# Designing a nanobody against ribosome-binding factor A

The site on ribosome-binding factor A from Bdellovibrionota posed a problem of mixed chemistry. Across its helices, a strand and a loop, hydrophobic side chains lay beside polar and charged ones. A binder had to cover the oily patches without stripping water from charges it could not compensate.

Target sequence: MAKKSFKKEKYTERLVLEINSFLRTGASDPRLSFLSVTKVEMSVDYSYADIYWDTFDISRRGDCKKAIEAAAPKIRSQLAKVLQVRQVPELRFVYDSQFVEEQKISDLLNSEKELGKSFSDDDSNEDEE

Starting nanobody: EVQLVESGGGQVETGGSLRLSCQASGSTSGIFIMAWFRQRPGKEREFVATIFRKGPATTYGSSVKGRFTISRDNAKSTVYLQMNSLKPEDTAVYYCYAQLLLSRSWGQGTQVTVSS

In silico complex, binder last:
Amino acid sequence: MAKKSFKKEKYTERLVLEINSFLRTGASDPRLSFLSVTKVEMSVDYSYADIYWDTFDISRRGDCKKAIEAAAPKIRSQLAKVLQVRQVPELRFVYDSQFVEEQKISDLLNSEKELGKSFSDDDSNEDEE
Amino acid sequence: EVQLVESGGGQVETGGSLRLSCQASGSTSGIFIMAWFRQRPGKEREFVATIFRKGPATTYGSSVKGRFTISRDNAKSTVYLQMNSLKPEDTAVYYCYAQLLLSRSWGQGTQVTVSS
């Protein structure tokens, strides 16, 4: 079965991968190694891209924000080279808190398990044979 | 969807070594970053190491740099964490993490205990 992506969706997926690759291998600012791009949303005419990012270490969020915003010109230059498009979108960086929210949920579940163990026992018993 | 299973944890004396493994299964071709995190007793989960799926790029947390090495075997969809010169402060549950384009996945964790 051929997997068809619309041109826009394939382009945004390519952007996620290429930007993450640049942050890991092509950028000189060591603060960039602590963040990743999680999603890209494109305008219809490709004039703008919202680049969603998160950090592996929440204590570094401020430094990561400064670093990715400062890296924007180099990110655009790299994208122009690797994507071979006439116009690279203007980049806007948006903090994506999904990683922090997942960690809070995990910590809450561990706390509930420690206090009363109600989640594990009740949830497993609902799958009757 | 991707499932992650850690192994290789256990008890070891200070100065010792352990090698953790994390095997990914399911739709693993979409993974572009894998990482290790740990949660020490009484602390929040903290970053240990990342590896990009393509190329040699690795990043380490400052407390483990020079002692821990992350590596991968893409054919087996597996990442490893070689932990050398272990200290009691390295005692934690170690979690494997995978980032895909539309999702993230966590393992259940493996306990590492470093005794004095």

Residues are numbered sequentially along each chain, not by an antibody scheme. Every structure here, and every gain, loss or tie, was estimated by computation rather than measured.

## Trial 1: Ile33→Pro

The binder's Ile33, in CDR1, packed against the target's Phe56. With Ile33→Pro, the modelled complex seemed far more loosely bound, and the starting design remained the running best. The variant could not be placed reliably on the target. Proline restricts the backbone and lacks an amide hydrogen, so it may have distorted the loop.

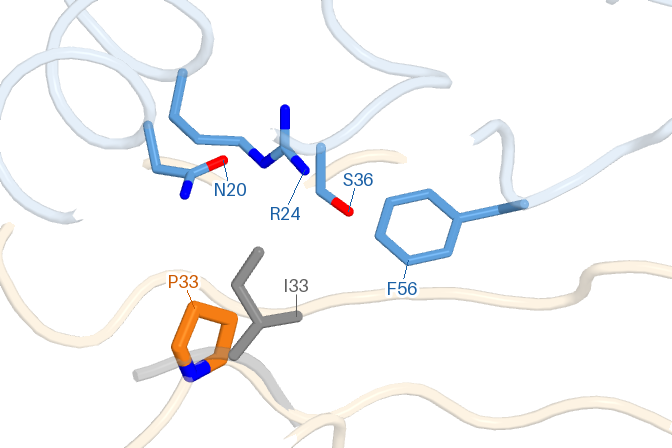
Ile33→Pro overlaid on the earlier pose near target Phe56, with the old side chain gray, the new one orange and target residues blue. Here and below, any dashes link polar atoms that lie close in one sampled model; a bond that most other predictions lack is treated as absent in the text.

## Trial 2: Phe52→Ser

In CDR2, the binder's Phe52 lay against the target's helical residues Asn20, Ser21 and Arg24. The model reported greatly impaired binding for Phe52→Ser, and the edit was dropped. No trustworthy pose emerged. Serine was probably too small to replace the ring's broad contact, even among polar neighbors.

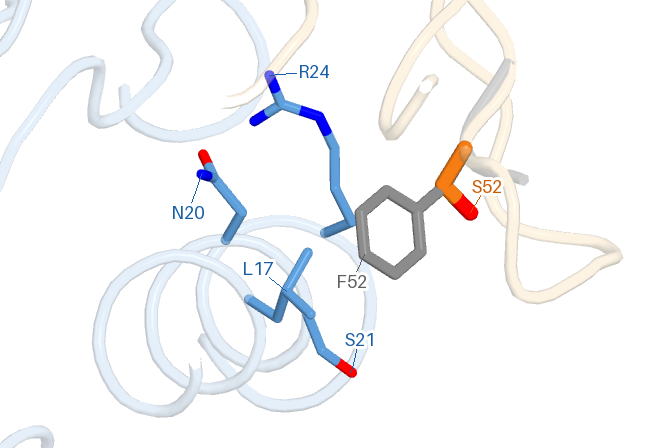
Phe52→Ser overlaid on the earlier pose, beside target Asn20, Ser21 and Arg24.

## Trial 3: Tyr97→His and Arg104→His

Both edits fell in the binder's CDR3. Tyr97 touched the target's Phe99, while Arg104 formed a salt bridge with target Asp54 and rested on Gln98 and Phe99. Had the pair been adopted, the running best would have been the far better binder, by prediction, so neither was kept. The variant's placement was uncertain. Histidine is smaller than either residue and mostly uncharged, but the two effects could not be separated.

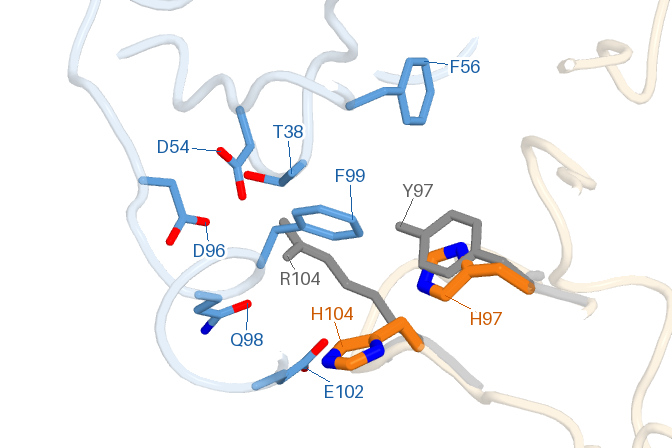
Tyr97→His and Arg104→His overlaid on the earlier pose, near target Asp54, Gln98 and Phe99.

## Trial 4: Arg104→Lys

This edit changed only the binder's Arg104, the partner of target Asp54, Gln98 and Phe99. My read of the prediction for Arg104→Lys was a large loss in affinity, and arginine stayed. Again there was no dependable pose. Since lysine preserved the charge, arginine's flat guanidinium group, with its wider hydrogen bonding, probably mattered.

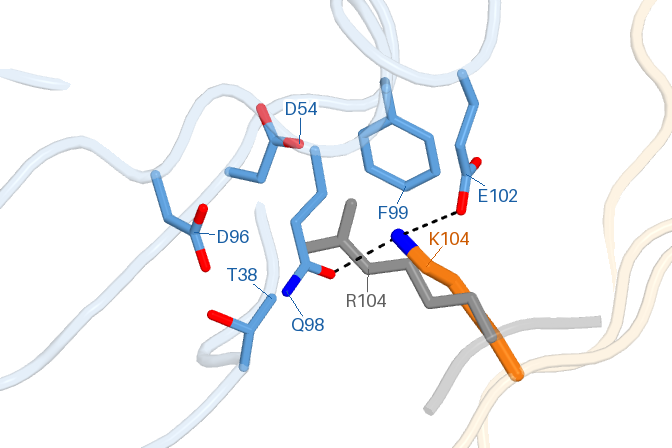
Arg104→Lys near target Asp54, Gln98 and Phe99.

## Trial 5: Phe52→Trp

The binder's Phe52 still covered target Asn20, Ser21 and Arg24. The Phe52→Trp variant was predicted to engage the target far more strongly and became the running best. Tryptophan touched the same residues. Its larger ring probably covered them more fully, and indole is well suited to lying against arginine.

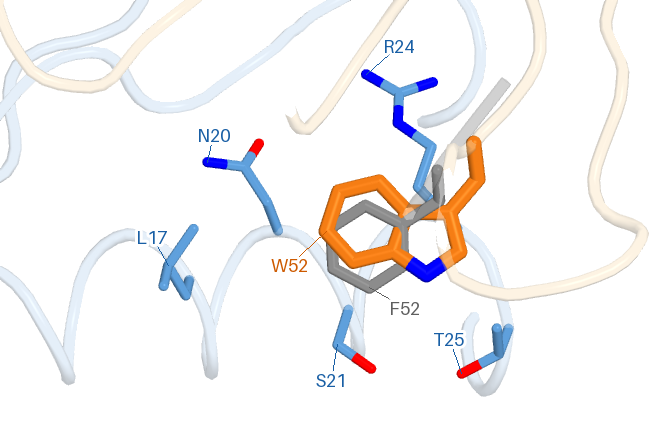
Phe52→Trp beside target Asn20, Ser21 and Arg24.

## Trial 6: Ile33→Val

This edit removed one carbon from the binder's Ile33, which met target Phe56. Assessed for binding, the Ile33→Val variant was predicted to hold less strongly than the running best and was set aside. Valine still reached Phe56, while the binder's Trp52 lost target Ser21 and gained Ser36. The shorter side chain may have let the neighboring ring settle less favorably.

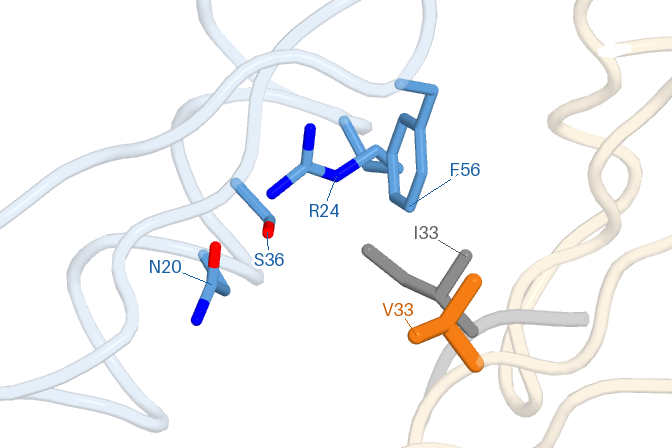
Ile33→Val near target Phe56 and Ser36.

## Trial 7: Trp52→Asp

The binder's Trp52 spanned target Asn20, Ser21 and Arg24. With Trp52→Asp, the computed complex seemed much more loosely bound, so tryptophan stayed. Aspartate formed a salt bridge with Arg24 but left Asn20 and Ser21. An ion pair apparently could not repay the lost ring surface.

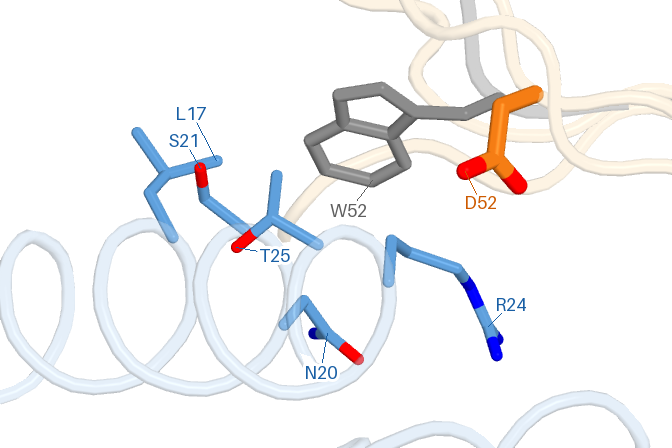
Trp52→Asp beside target Asn20, Ser21 and Arg24.

## Trial 8: Leu100→Gly and Leu102→Lys

In the binder's CDR3, Leu100 had no persistent target contact and Leu102 only grazed target Glu13. The model indicated improved binding for the pair, and both edits entered the running best. Gly100 made no lasting contact, Lys102 brushed target Glu9 and Glu13, and the binder's Phe32 gained target Val16. Lysine may have suited the acidic surface, or glycine may have relaxed the loop, but neither was tested alone.

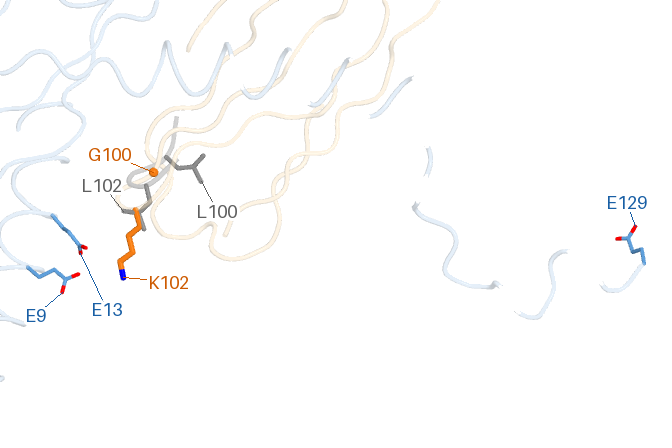
Leu100→Gly and Leu102→Lys, with target Glu9 and Glu13.

## Trial 9: Phe32→Thr and Lys102→Ala

The binder's Phe32, in CDR1, packed against target Val16, Leu17 and Asn20, while Lys102 lightly touched target Glu9 and Glu13. Had these edits gone ahead, the result was expected to bind less well than the running best, so both were discarded. Thr32 only skimmed Leu17, and Ala102 had no stable contact. The lost packing, the lost charge or both could have been responsible.

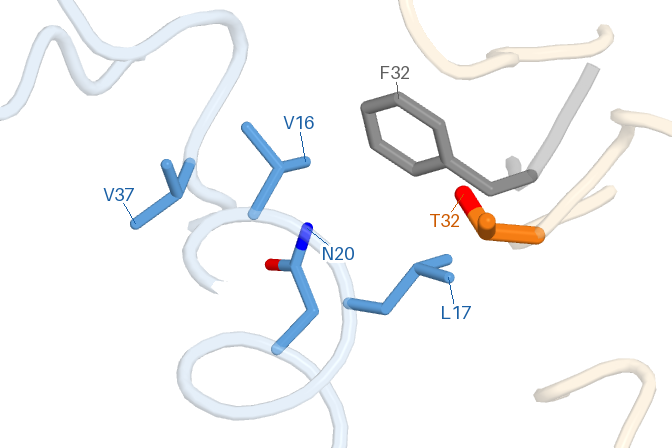
Phe32→Thr beside target Val16, Leu17 and Asn20.

## Trial 10: Trp52→Asp

The binder's Trp52, still against target Asn20, Ser21 and Arg24, was now edited alongside the revised CDR3. I read the prediction for Trp52→Asp as a loss in affinity, and the running best stood. Aspartate again paired with Arg24 alone, supporting the inference that coverage mattered more here than complementary charge.

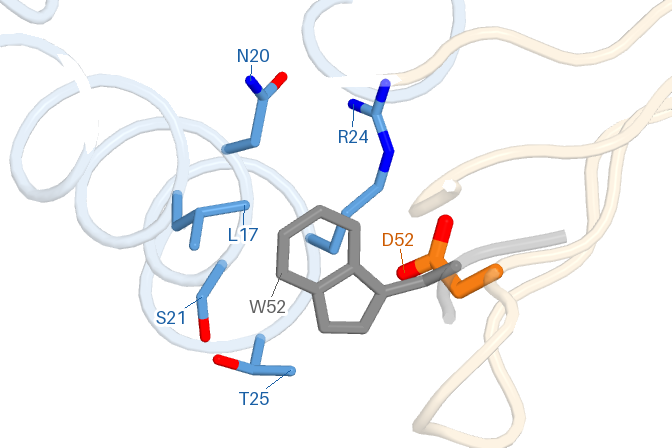
Trp52→Asp near target Asn20, Ser21 and Arg24.

## Trial 11: Phe32→Tyr and Thr50→Ile

The binder's Phe32 contacted target Val16, Leu17 and Asn20, and Thr50 in CDR2 contacted target Phe56. The doubly edited variant engaged the target less strongly in the model and was not kept. Tyr32 gained a hydrogen bond to the target's Val37 backbone but lost Asn20. Ile50 still met Phe56, and the binder's Arg104 lost target Phe99. These shifts did not single out either edit.

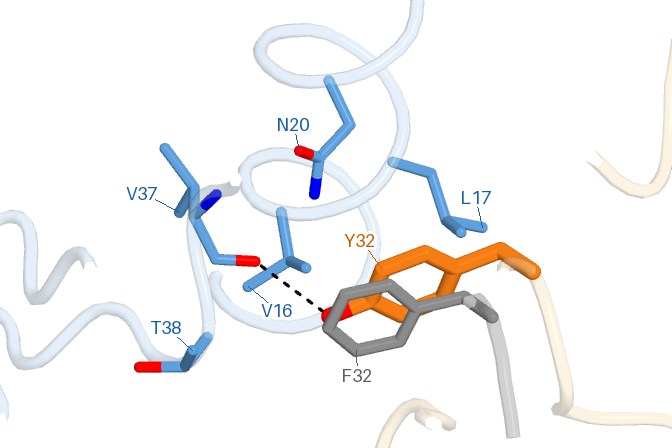
Phe32→Tyr near target Val16, Leu17, Asn20 and Val37.

## Trial 12: Trp52→Phe

This edit restored the starting residue where the binder's Trp52 covered target Asn20, Ser21 and Arg24. When binding was computed, the Trp52→Phe variant held less strongly than the running best, so tryptophan remained. Phenylalanine kept those neighbors, but the binder's Arg45 lost its backbone hydrogen bond to target Gln103, and Tyr97 lost target Phe99. The larger ring may have helped seat the whole nanobody.

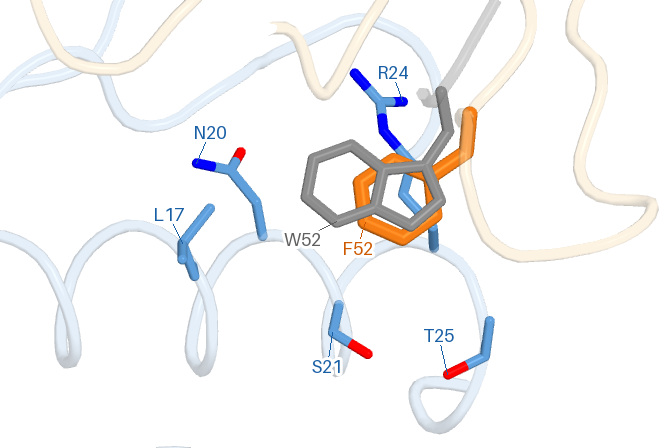
Trp52→Phe beside target Asn20, Ser21 and Arg24.

## Trial 13: Tyr97→Phe

This edit removed the hydroxyl from the binder's Tyr97, which packed against target Phe99. With Tyr97→Phe, the predicted complex seemed more tightly bound, and the variant became the running best. Phe97 kept that contact, and the binder's Trp106 gained target Glu102. However, the binder's Gln99 lost its hydrogen bond to target Ser36, and Arg104 lost target Asp54 and Phe99. The contacts therefore did not readily explain the gain, although a less polar ring may have been easier to bury.

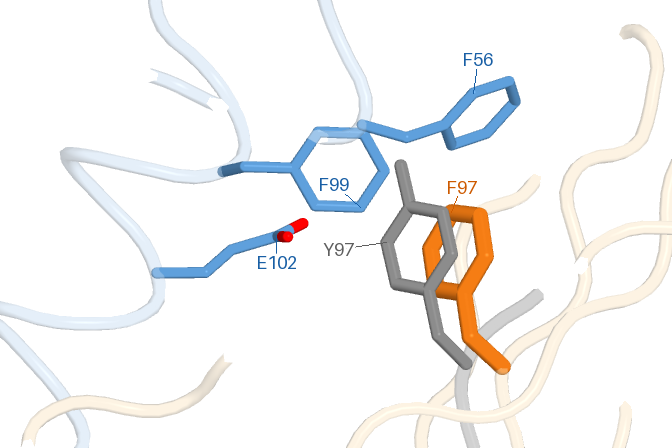
Tyr97→Phe near target Phe56, Phe99 and Glu102.

## Trial 14: Leu101→Asp

The binder's Leu101, in CDR3, nestled against target Glu13, Val16 and Leu17. The model gave severely impaired binding for Leu101→Asp, and leucine stayed. Aspartate made only slight contact with Leu17, and the binder's Lys102 lost a salt bridge it had by then formed with target Glu9. Contacts gained elsewhere, including the restored hydrogen bond from binder Gln99 to target Ser36, did not compensate. A carboxylate probably suited neither the hydrophobic patch nor the adjacent Glu13.

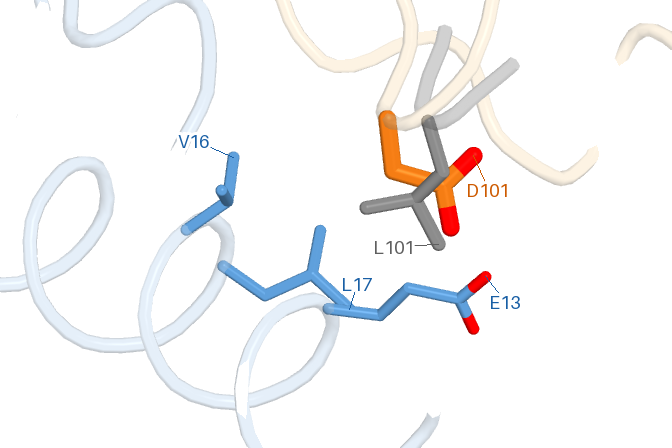
Leu101→Asp beside target Glu13, Val16 and Leu17.

## Trial 15: Phe32→Tyr

The binder's Phe32, against target Val16, Leu17 and Asn20, was this time edited alone. Had Phe32→Tyr gone ahead, it would have roughly matched the running best in predicted binding, and phenylalanine was retained. Tyrosine kept all those contacts and added a hydrogen bond to the target's Val37 backbone, which may only have repaid the cost of desolvating the hydroxyl. This cast suspicion on Thr50→Ile in trial 11, although the backgrounds differed.

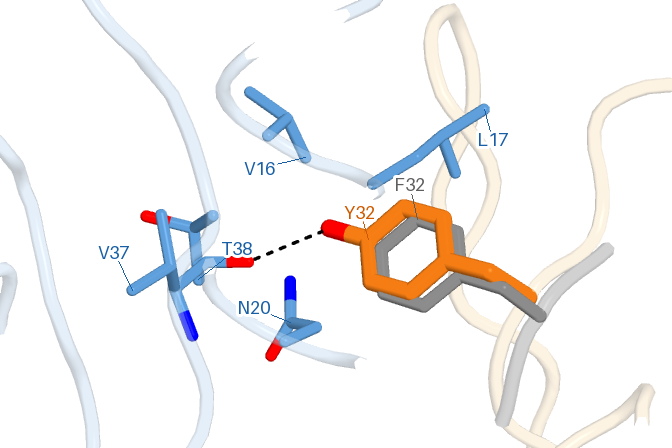
Phe32→Tyr with target Val16, Leu17, Asn20 and Val37.

## What the target wants from a binder

The overall best design came from trial 13 and carried Phe52→Trp, Tyr97→Phe, Leu100→Gly and Leu102→Lys. It was predicted to bind far better than the start, with a confidently modelled interface.

Final nanobody: EVQLVESGGGQVETGGSLRLSCQASGSTSGIFIMAWFRQRPGKEREFVATIWRKGPATTYGSSVKGRFTISRDNAKSTVYLQMNSLKPEDTAVYYCFAQGLKSRSWGQGTQVTVSS

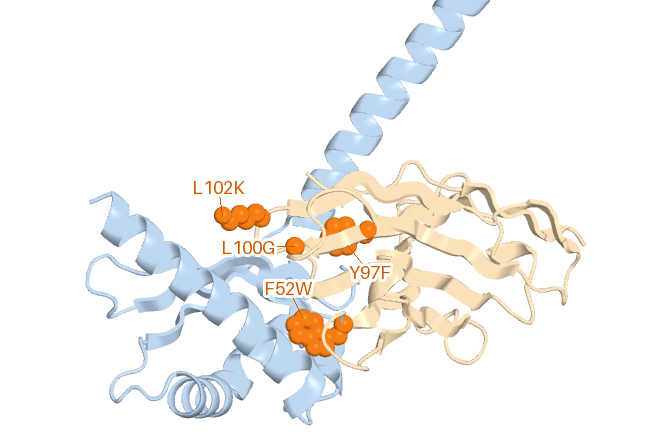
The final complex, with the target pale blue, the binder pale orange and side chains that differ from the start shown as orange spheres.

The predictions favored broad packing along the target helix running from Glu13 to Arg24. That meant tryptophan at binder position 52, leucine at 101, and phenylalanine or tyrosine at 32. Against the target's aromatic residues, they favored binder Ile33 on Phe56 and Phe97 on Phe99, supported by the untested framework residues Phe37, Phe47 and Trp106.

Positive side chains met the target's acids. In the final model, binder Lys102 paired with target Glu9 and Glu13, though its benefit was never separated from that of Gly100. Binder Arg104, preferred over lysine, paired with target Glu102.

The predictions argued against small residues at binder position 52, aspartate at 101, and proline or valine at 33. They gave no support to trading close packing for a new salt bridge or hydrogen bond.